# Binder design against a Chloroflexota host attachment protein

The target was a host attachment protein from Chloroflexota, possibly a single domain of it.

Target sequence: MTRNVGLWIDHKNAYLVWLGENRIQVIPSNLTPRVRTGATRIGGLYNQGLDSELGHNDRYQHQLREYYENVIQAIREAERIFVMGPGEAKHEFEKALQKHKDLRGRLLKLEPADKMTQRQLVARVRQFFTQELAA

Starting minibinder: MEEQLEELLEAALELLELGESSSDAFVDVDGRRYYLKLEYDEDYDPSDEDSWGIELFVRNMATNKGSYHFGDEDDFTEEGLREFFREWLEEDAR

Co-folded model of the target and the binder:
Amino acid sequence: MTRNVGLWIDHKNAYLVWLGENRIQVIPSNLTPRVRTGATRIGGLYNQGLDSELGHNDRYQHQLREYYENVIQAIREAERIFVMGPGEAKHEFEKALQKHKDLRGRLLKLEPADKMTQRQLVARVRQFFTQELAA
Amino acid sequence: MEEQLEELLEAALELLELGESSSDAFVDVDGRRYYLKLEYDEDYDPSDEDSWGIELFVRNMATNKGSYHFGDEDDFTEEGLREFFREWLEEDAR
Repeated sequence: MTRNVGLWIDHKNAYLVWLGENRIQVIPSNLTPRVRTGATRIGGLYNQGLDSELGHNDRYQHQLREYYENVIQAIREAERIFVMGPGEAKHEFEKALQKHKDLRGRLLKLEPADKMTQRQLVARVRQFFTQELAA
Repeated sequence: MEEQLEELLEAALELLELGESSSDAFVDVDGRRYYLKLEYDEDYDPSDEDSWGIELFVRNMATNKGSYHFGDEDDFTEEGLREFFREWLEEDAR
């Protein structure tokens, strides 16, 4: 059976809609909140705080990569993939997806989309694949 | 997995029996905690293919993985809910 998936993704959650199914799968990022400082200083006692901030940012980037890999594993069976999202997560996800040679070419569209209701998400995914399958 | 399935199914059926527009429960089984939420949509339009009257959400509280099941009363039979929970528990276990 051909598997088609649409997803909406941001830095908090990925929502997956498999065509022909009455469900929405939710994959959380589980990101630790980023620690932000207003200053970067070199050569002062501030280095101890800077090292802690760099450790938090490295963990954040690792968690983000892990999040995208979790989503990729969840959609690995899909032959056709439609991706939506409001910000940079969809672009970062696309980059992660392209590192998987077996999945290259399956991403049909990457579309900007603000947060939607579950009904709007399901409707958009169904509409997209209806148009693609009719072509 | 059979024990989790039967406990989740029993809890979901109890939420349906309550008949409230929104209800929830925690389900504890074999050291694992799940969250269930059942909602009825007062604005359900059966002539609209993108409208559904009943929605069930399940979440594993340890992993935060979750899933929504939706539809009408034909999708919320014991058999329909059992199939939903079986599929989701397999996804959650990966």

All structures and outcomes here are model predictions, and experiments might show different effects on binding.

## The binder's loop and pairing strand

The first design carried D50N/N64Q/H69L. Binder loop residue Asp50 had rested against target Ala123. On the binder's fourth strand, Asn64 had touched target Pro28 and hydrogen-bonded to Asn30, while His69 had bonded to the target backbone at Asn22. The design ranked higher and became the working design. Asn50 added a hydrogen bond to target Arg126, whereas Gln64 and Leu69 gave up their predecessors' bonds. The new bond may have outweighed those losses, though no mutation was tested alone.

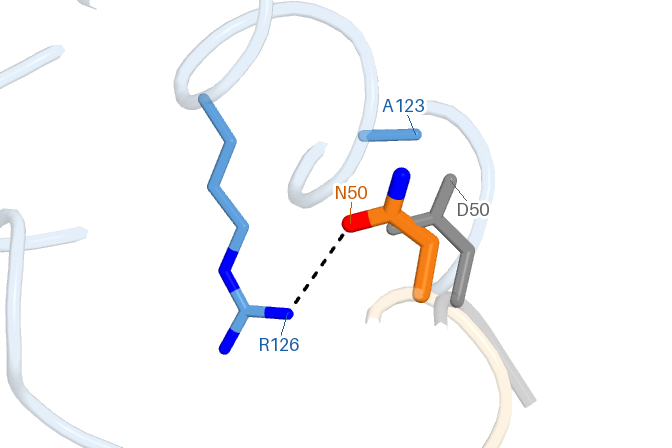
D50N near target Ala123 and Arg126, with the old side chain in gray, the new one in orange and target residues in blue. Here and below, any dashes link polar atoms that lie close in one sampled model; a bond that most other predictions lack is treated as absent in the text.

K65R/G66A changed the same strand, where Lys65 had lain against target Pro28 and Gly66 had paired backbone to backbone with target Val26. Predicted affinity was higher, and both mutations were carried forward. Arg65 kept the proline contact, while Ala66 kept the pairing and added contact with Val26. Its methyl group plausibly filled a small nonpolar gap, and alanine also makes a strand less flexible than glycine does.

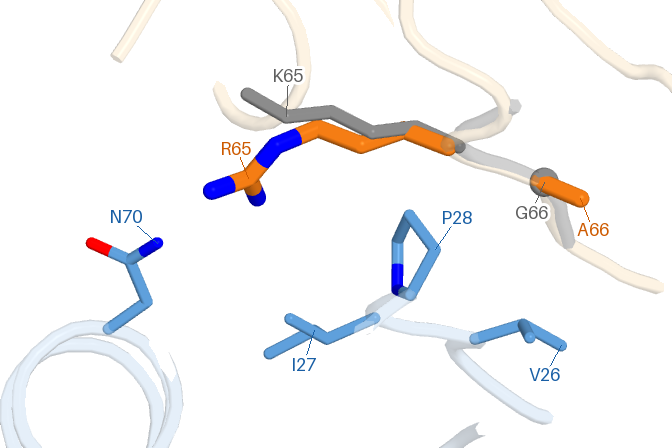
G66A and K65R beside target Val26, Ile27 and Pro28.

Next came F70W/E87D. Binder Phe70 had paired with the backbone of target Asn22 and nestled among Asn22, Arg23, Ile24 and Val122. Glu87, on the binder's second helix, had formed a salt bridge with target Arg23 while sitting near the like-charged Glu21. This design ranked far lower. Trp70 touched the same residues, but the shorter Asp87 lost the bridge and stayed near Glu21. Uncompensated repulsion, a poor fit for the larger ring, or both could have been responsible.

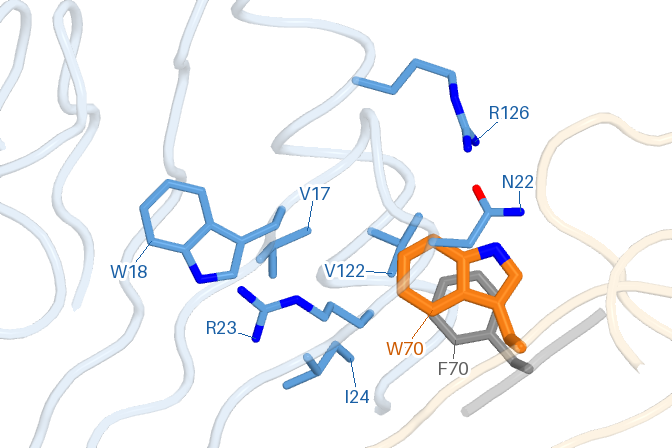
F70W among target Asn22, Arg23, Ile24 and Val122.

In W52Y/A66V, the mutations replaced binder loop residue Trp52, which had covered target Gln118, Arg119 and Val122, and Ala66, the partner of target Val26. Predicted affinity fell sharply. Tyr52 no longer reached Gln118, Val66 lost the backbone pairing, and the binder's hydrogen bonds to target Arg126 and Asn30 disappeared. The smaller ring may have covered the target helix less well, while the branched valine may have pried the strands apart.

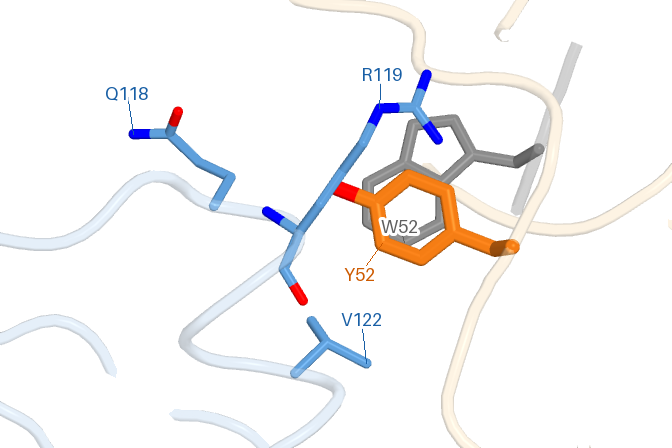
W52Y against target Gln118, Arg119 and Val122.

## Around target Arg23 and the neighboring helix

Y68F/F84L/E87K altered the binder's strand and second helix together. Tyr68 had paired with target Ile24, touched Ile24, Val26 and Gln118, and hydrogen-bonded to Gln118. Phe84 had leaned on target Arg23, the salt-bridge partner of Glu87. The design ranked lower. Phe68 lacked the hydroxyl needed for the Gln118 bond, Leu84 made no lasting contact, and Lys87 bridged to target Glu21 but faced the positive Arg23. This comparison alone could not apportion the cost.

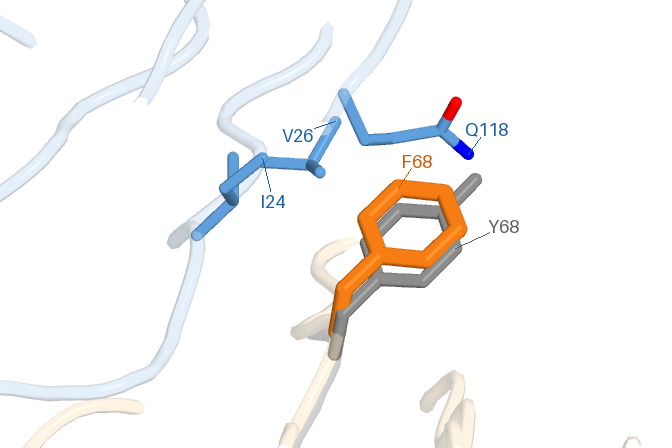
Y68F with target Ile24, Val26 and Gln118.

L69M/E87D paired a change at binder Leu69, which had only grazed target Asn22 and Arg23, with a shortening of the Glu87 that bridged to Arg23. The result was a lower predicted affinity. Met69 remained just as peripheral, Asp87 had no stable target contact, and binder Asp75 lost its hydrogen bond to target Asn22. Aspartate was probably too short to engage Arg23.

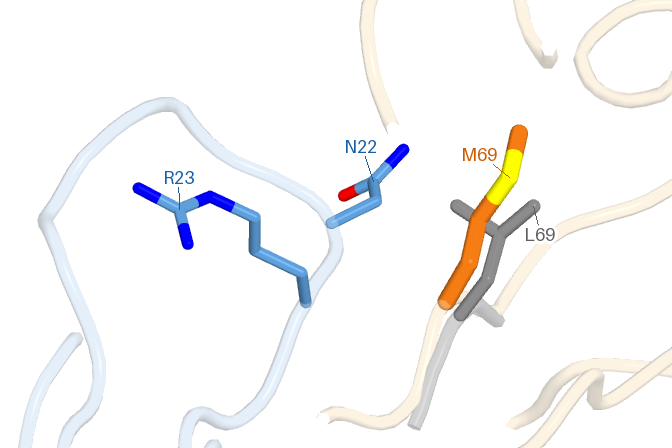
L69M near target Asn22 and Arg23.

N50D/E55A restored the starting residue in place of binder Asn50, which had touched target Ala123 and bonded to Arg126. It also trimmed Glu55, a third-strand residue in faint contact with target Gln118 and Arg119. The ranking dropped a long way. Asp50 merely brushed Arg119, and Ala55 was out of contact. A negative charge evidently did not guarantee a bond to Arg126, and removing Glu55 may also have weakened the attraction to Arg119.

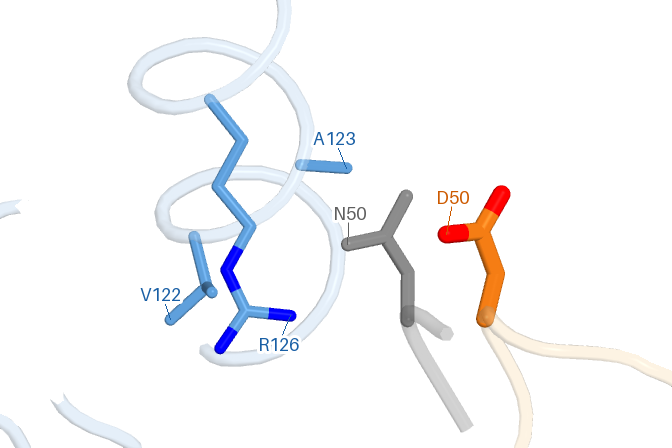
N50D beside target Val122, Ala123 and Arg126.

F84L/E87K revisited the binder helix residues that met target Arg23, this time leaving Tyr68 in place. Predicted affinity was essentially unchanged, and the working design was retained. Leu84 again lost contact, while Lys87 bridged to target Glu21 but lay near Arg3 and Arg23, so gains and losses may have cancelled. By comparison, Y68F appeared to account for the earlier decline of Y68F/F84L/E87K.

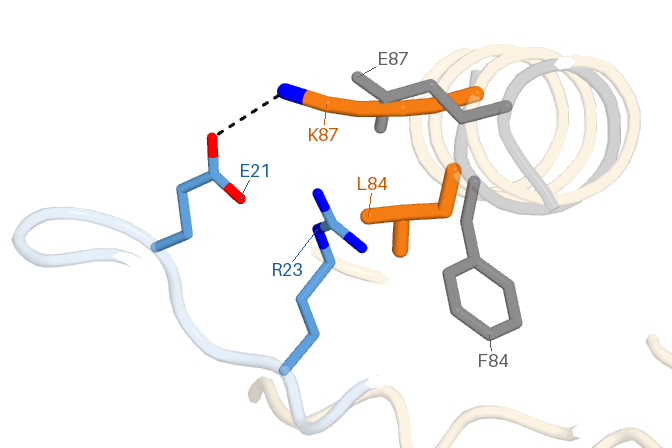
E87K and F84L near target Glu21 and Arg23.

## Between the target's strand and helix

The design N50S/E55D/F70L shortened the binder's link to target Arg126, its glutamate near target Arg119, and the ring lodged among target Asn22, Arg23, Ile24 and Val122. It ranked much lower. Ser50 lost the Arg126 bond, and Asp55 only skimmed Gln118. Leu70 preserved the backbone pairing, but traded the ring's contacts for one with Gln118. The smaller side chains probably left both the loop and the strand less well seated.

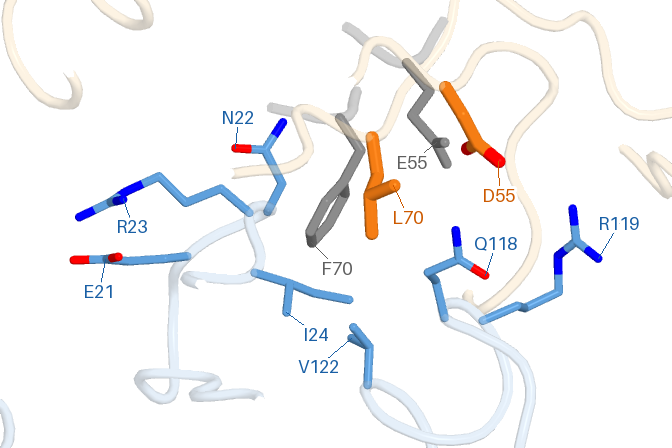
F70L and E55D with target Asn22, Arg23, Ile24, Gln118, Arg119 and Val122.

A66W/F70L changed both Ala66, which had sat against target Val26, and Phe70, which had spanned target Ile24 and Val122. Predicted affinity was far lower. The binder could not be placed reliably, so no new contacts could be read. Excess bulk at position 66 and loss of the ring at 70 were both plausible causes.

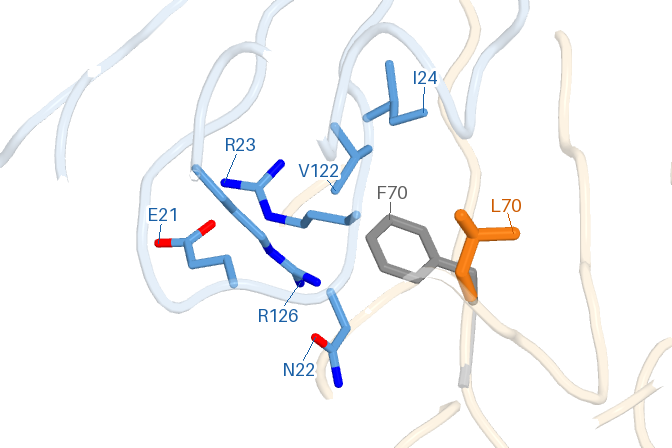
F70L, superimposed on the working design's pose, near target Asn22, Arg23, Ile24 and Val122.

W52Y/I54F combined replacement of the tryptophan over target Gln118, Arg119 and Val122 with a mutation at Ile54, a third-strand binder residue with no lasting target contact. This design fell far down the ranking. Tyr52 bonded to target Arg126 but left Gln118 and Val122, and Phe54 scarcely reached Arg119. Binder Asn50 lost its own Arg126 bond, and Phe70 slipped from target Asn22 and Arg23. Again, tyrosine seemed a poor substitute for the broader ring.

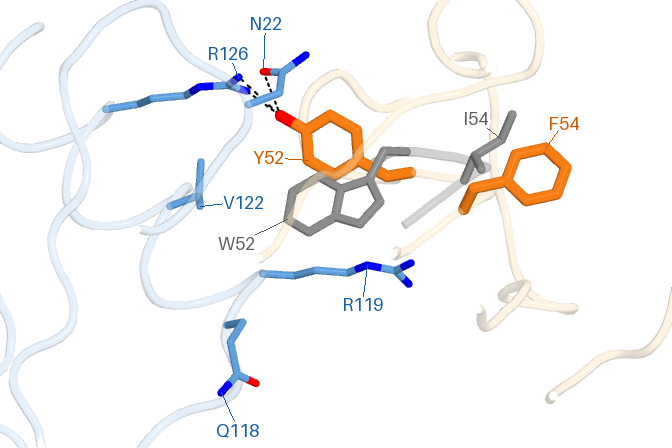
W52Y and I54F near target Gln118, Arg119, Val122 and Arg126.

D41W/Y68L removed a salt bridge from the binder's second strand to target Arg119, along with the tyrosine that had touched target Ile24, Val26 and Gln118. Predicted affinity declined. Trp41 hardly met Arg119, and Leu68 retained only the pairing and contact with Ile24. The lost charge pair was a likely contributor, but its effect could not be separated from the leucine's.

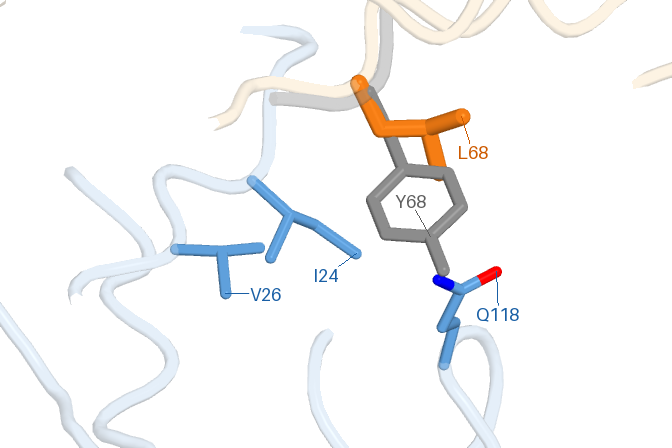
Y68L with target Ile24, Val26 and Gln118.

With Y68N/F70Y, both aromatic residues flanking target Ile24 changed, and both had also paired with the target's backbone. The design ranked far below the working design. No dependable binding arrangement emerged. A small polar asparagine may have been ill suited to the nonpolar Ile24 and Val26, although there were no contacts to confirm this.

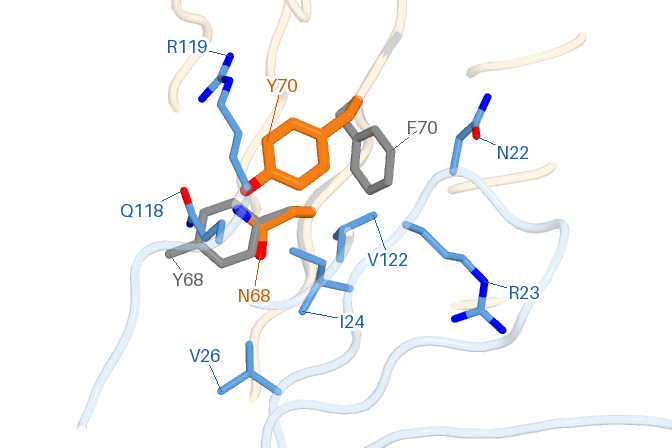
F70Y and Y68N, overlaid on the working design's pose, near target Arg23, Ile24, Val26, Gln118 and Val122.

## Along the target's paired strand

Y68I/E87Q replaced binder Tyr68, with its contacts to target Ile24, Val26 and Gln118, and Glu87, which lay between target Arg23 and Glu21. Predicted affinity rose, making this the working design. Gln87 touched and hydrogen-bonded to Arg23 without repelling Glu21. Ile68 kept only the Ile24 contacts, as leucine had, so the Gln118 bond was dispensable here. Relief of the repulsion and isoleucine's preference for strands may both have helped.

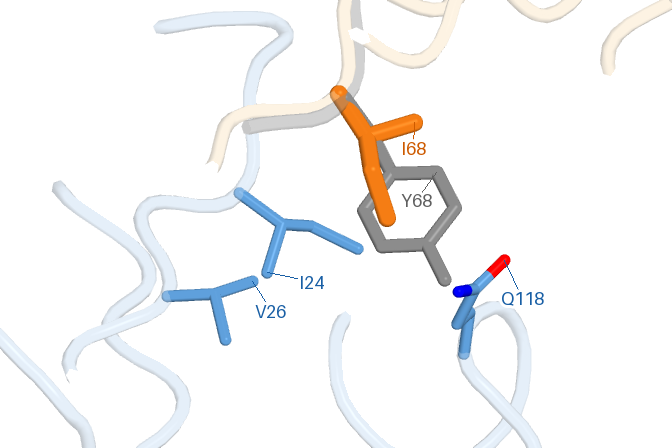
Y68I beside target Ile24, Val26 and Gln118.

E14R/E91F followed. Glu14, on the binder's first helix, had made no stable target contact, while Glu91, on the second, had formed a salt bridge with target Arg23. The design ranked higher, and both mutations were kept. Arg14 stayed clear of the target, but Phe91 settled against target Gln25 and Ile27. Covering that surface probably offered more than the salt bridge had, though an indirect effect of Arg14 remained possible.

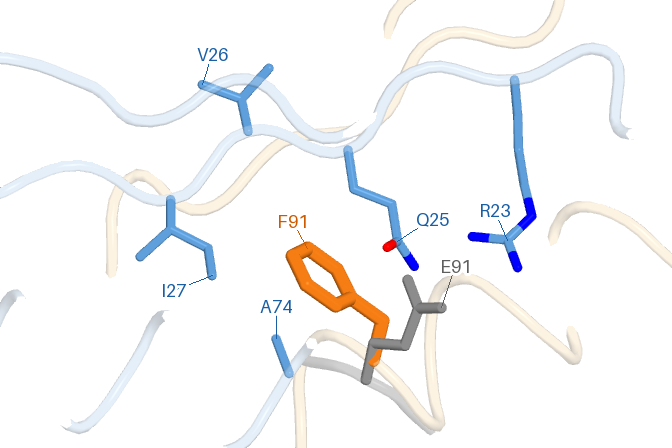
E91F near target Arg23, Gln25 and Ile27.

In W52D/S67D/F70Y, the binder residues replaced were the tryptophan on the target helix, a serine bonded to the backbone of target Ile24, and the phenylalanine beside Ile24 and Val122. Predicted affinity was lower. Asp67 bridged to target Arg23, and Tyr70 added a bond to the backbone of Glu21. Asp52, however, kept only a backbone bond to target Arg119, and other binder contacts with Arg119, Ala123 and Arg126 were lost. The new polar contacts apparently could not make up for the missing tryptophan.

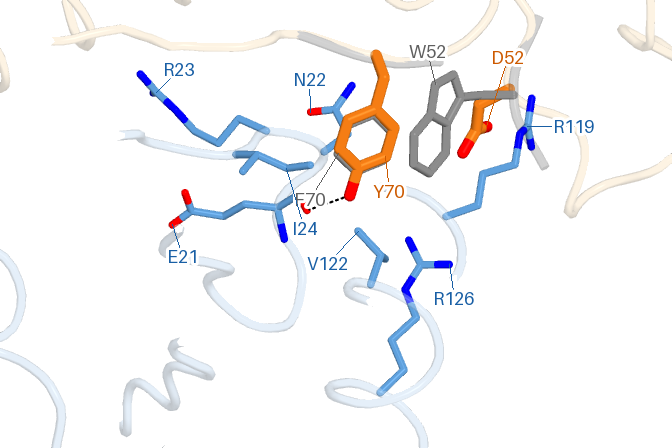
F70Y and W52D with target Glu21, Arg23, Ile24, Arg119 and Val122.

S67V/F70Y changed the same serine and phenylalanine facing target Ile24 but left Trp52 intact. It ranked about level with the working design and was not adopted. Val67 exchanged the hydrogen bond for contact with target Arg23 and Gln25, while Tyr70 kept the ring's contacts and bonded to the Glu21 backbone. Tyrosine thus seemed tolerated, pointing to the other mutations in the earlier F70Y designs.

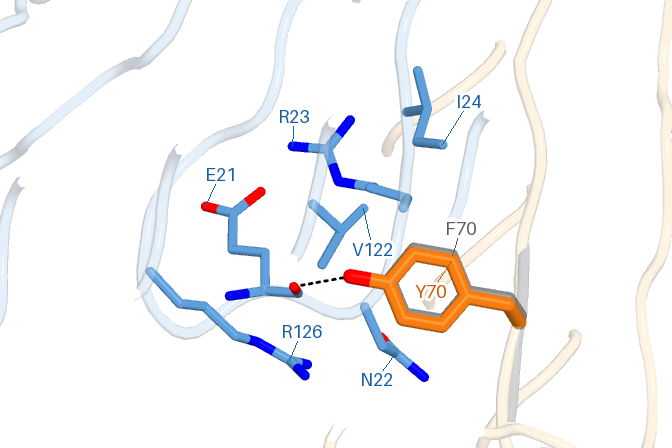
F70Y among target Glu21, Asn22, Arg23, Ile24 and Val122.

## What the target wants from a binder

The best design was the one completed by E14R/E91F. It ranked far higher than the start, and its interface was predicted with confidence.

Final sequence: MEEQLEELLEAALRLLELGESSSDAFVDVDGRRYYLKLEYDEDYDPSDENSWGIELFVRNMATQRASILFGDEDDFTEEGLREFFRQWLEFDAR

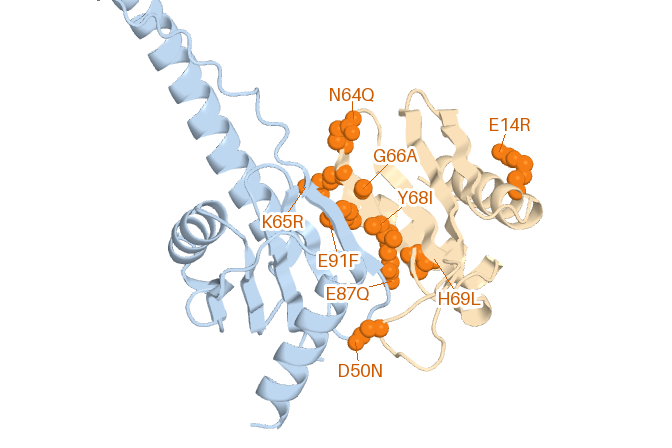
The final complex, with the target in pale blue, the binder in pale orange and side chains that differ from the start as orange spheres.

The predictions favored a binder strand whose positions 66, 68 and 70 paired with the backbone of target Val26, Ile24 and Asn22. The preferred side chains were a small alanine at 66, isoleucine at 68 alongside Gln87, and phenylalanine or perhaps tyrosine at 70, reaching target Val122.

On the target helix, they favored binder Trp52 over Gln118, Arg119 and Val122, Asn50 bonding to Arg126, and the acidic Asp41 and Glu55 beside Arg119. From the binder's second helix, they favored a neutral glutamine at 87 for target Arg23 and a phenylalanine at 91 for target Gln25 and Ile27.

Designs ranked lower when they had larger residues at binder position 66, smaller ones at 52, leucine or tryptophan at 70, phenylalanine, leucine or asparagine at 68, aspartate at 87, or replacements for Asn50. Because mutations were always made in groups, these are tendencies to avoid, with the effect of most single changes still uncertain.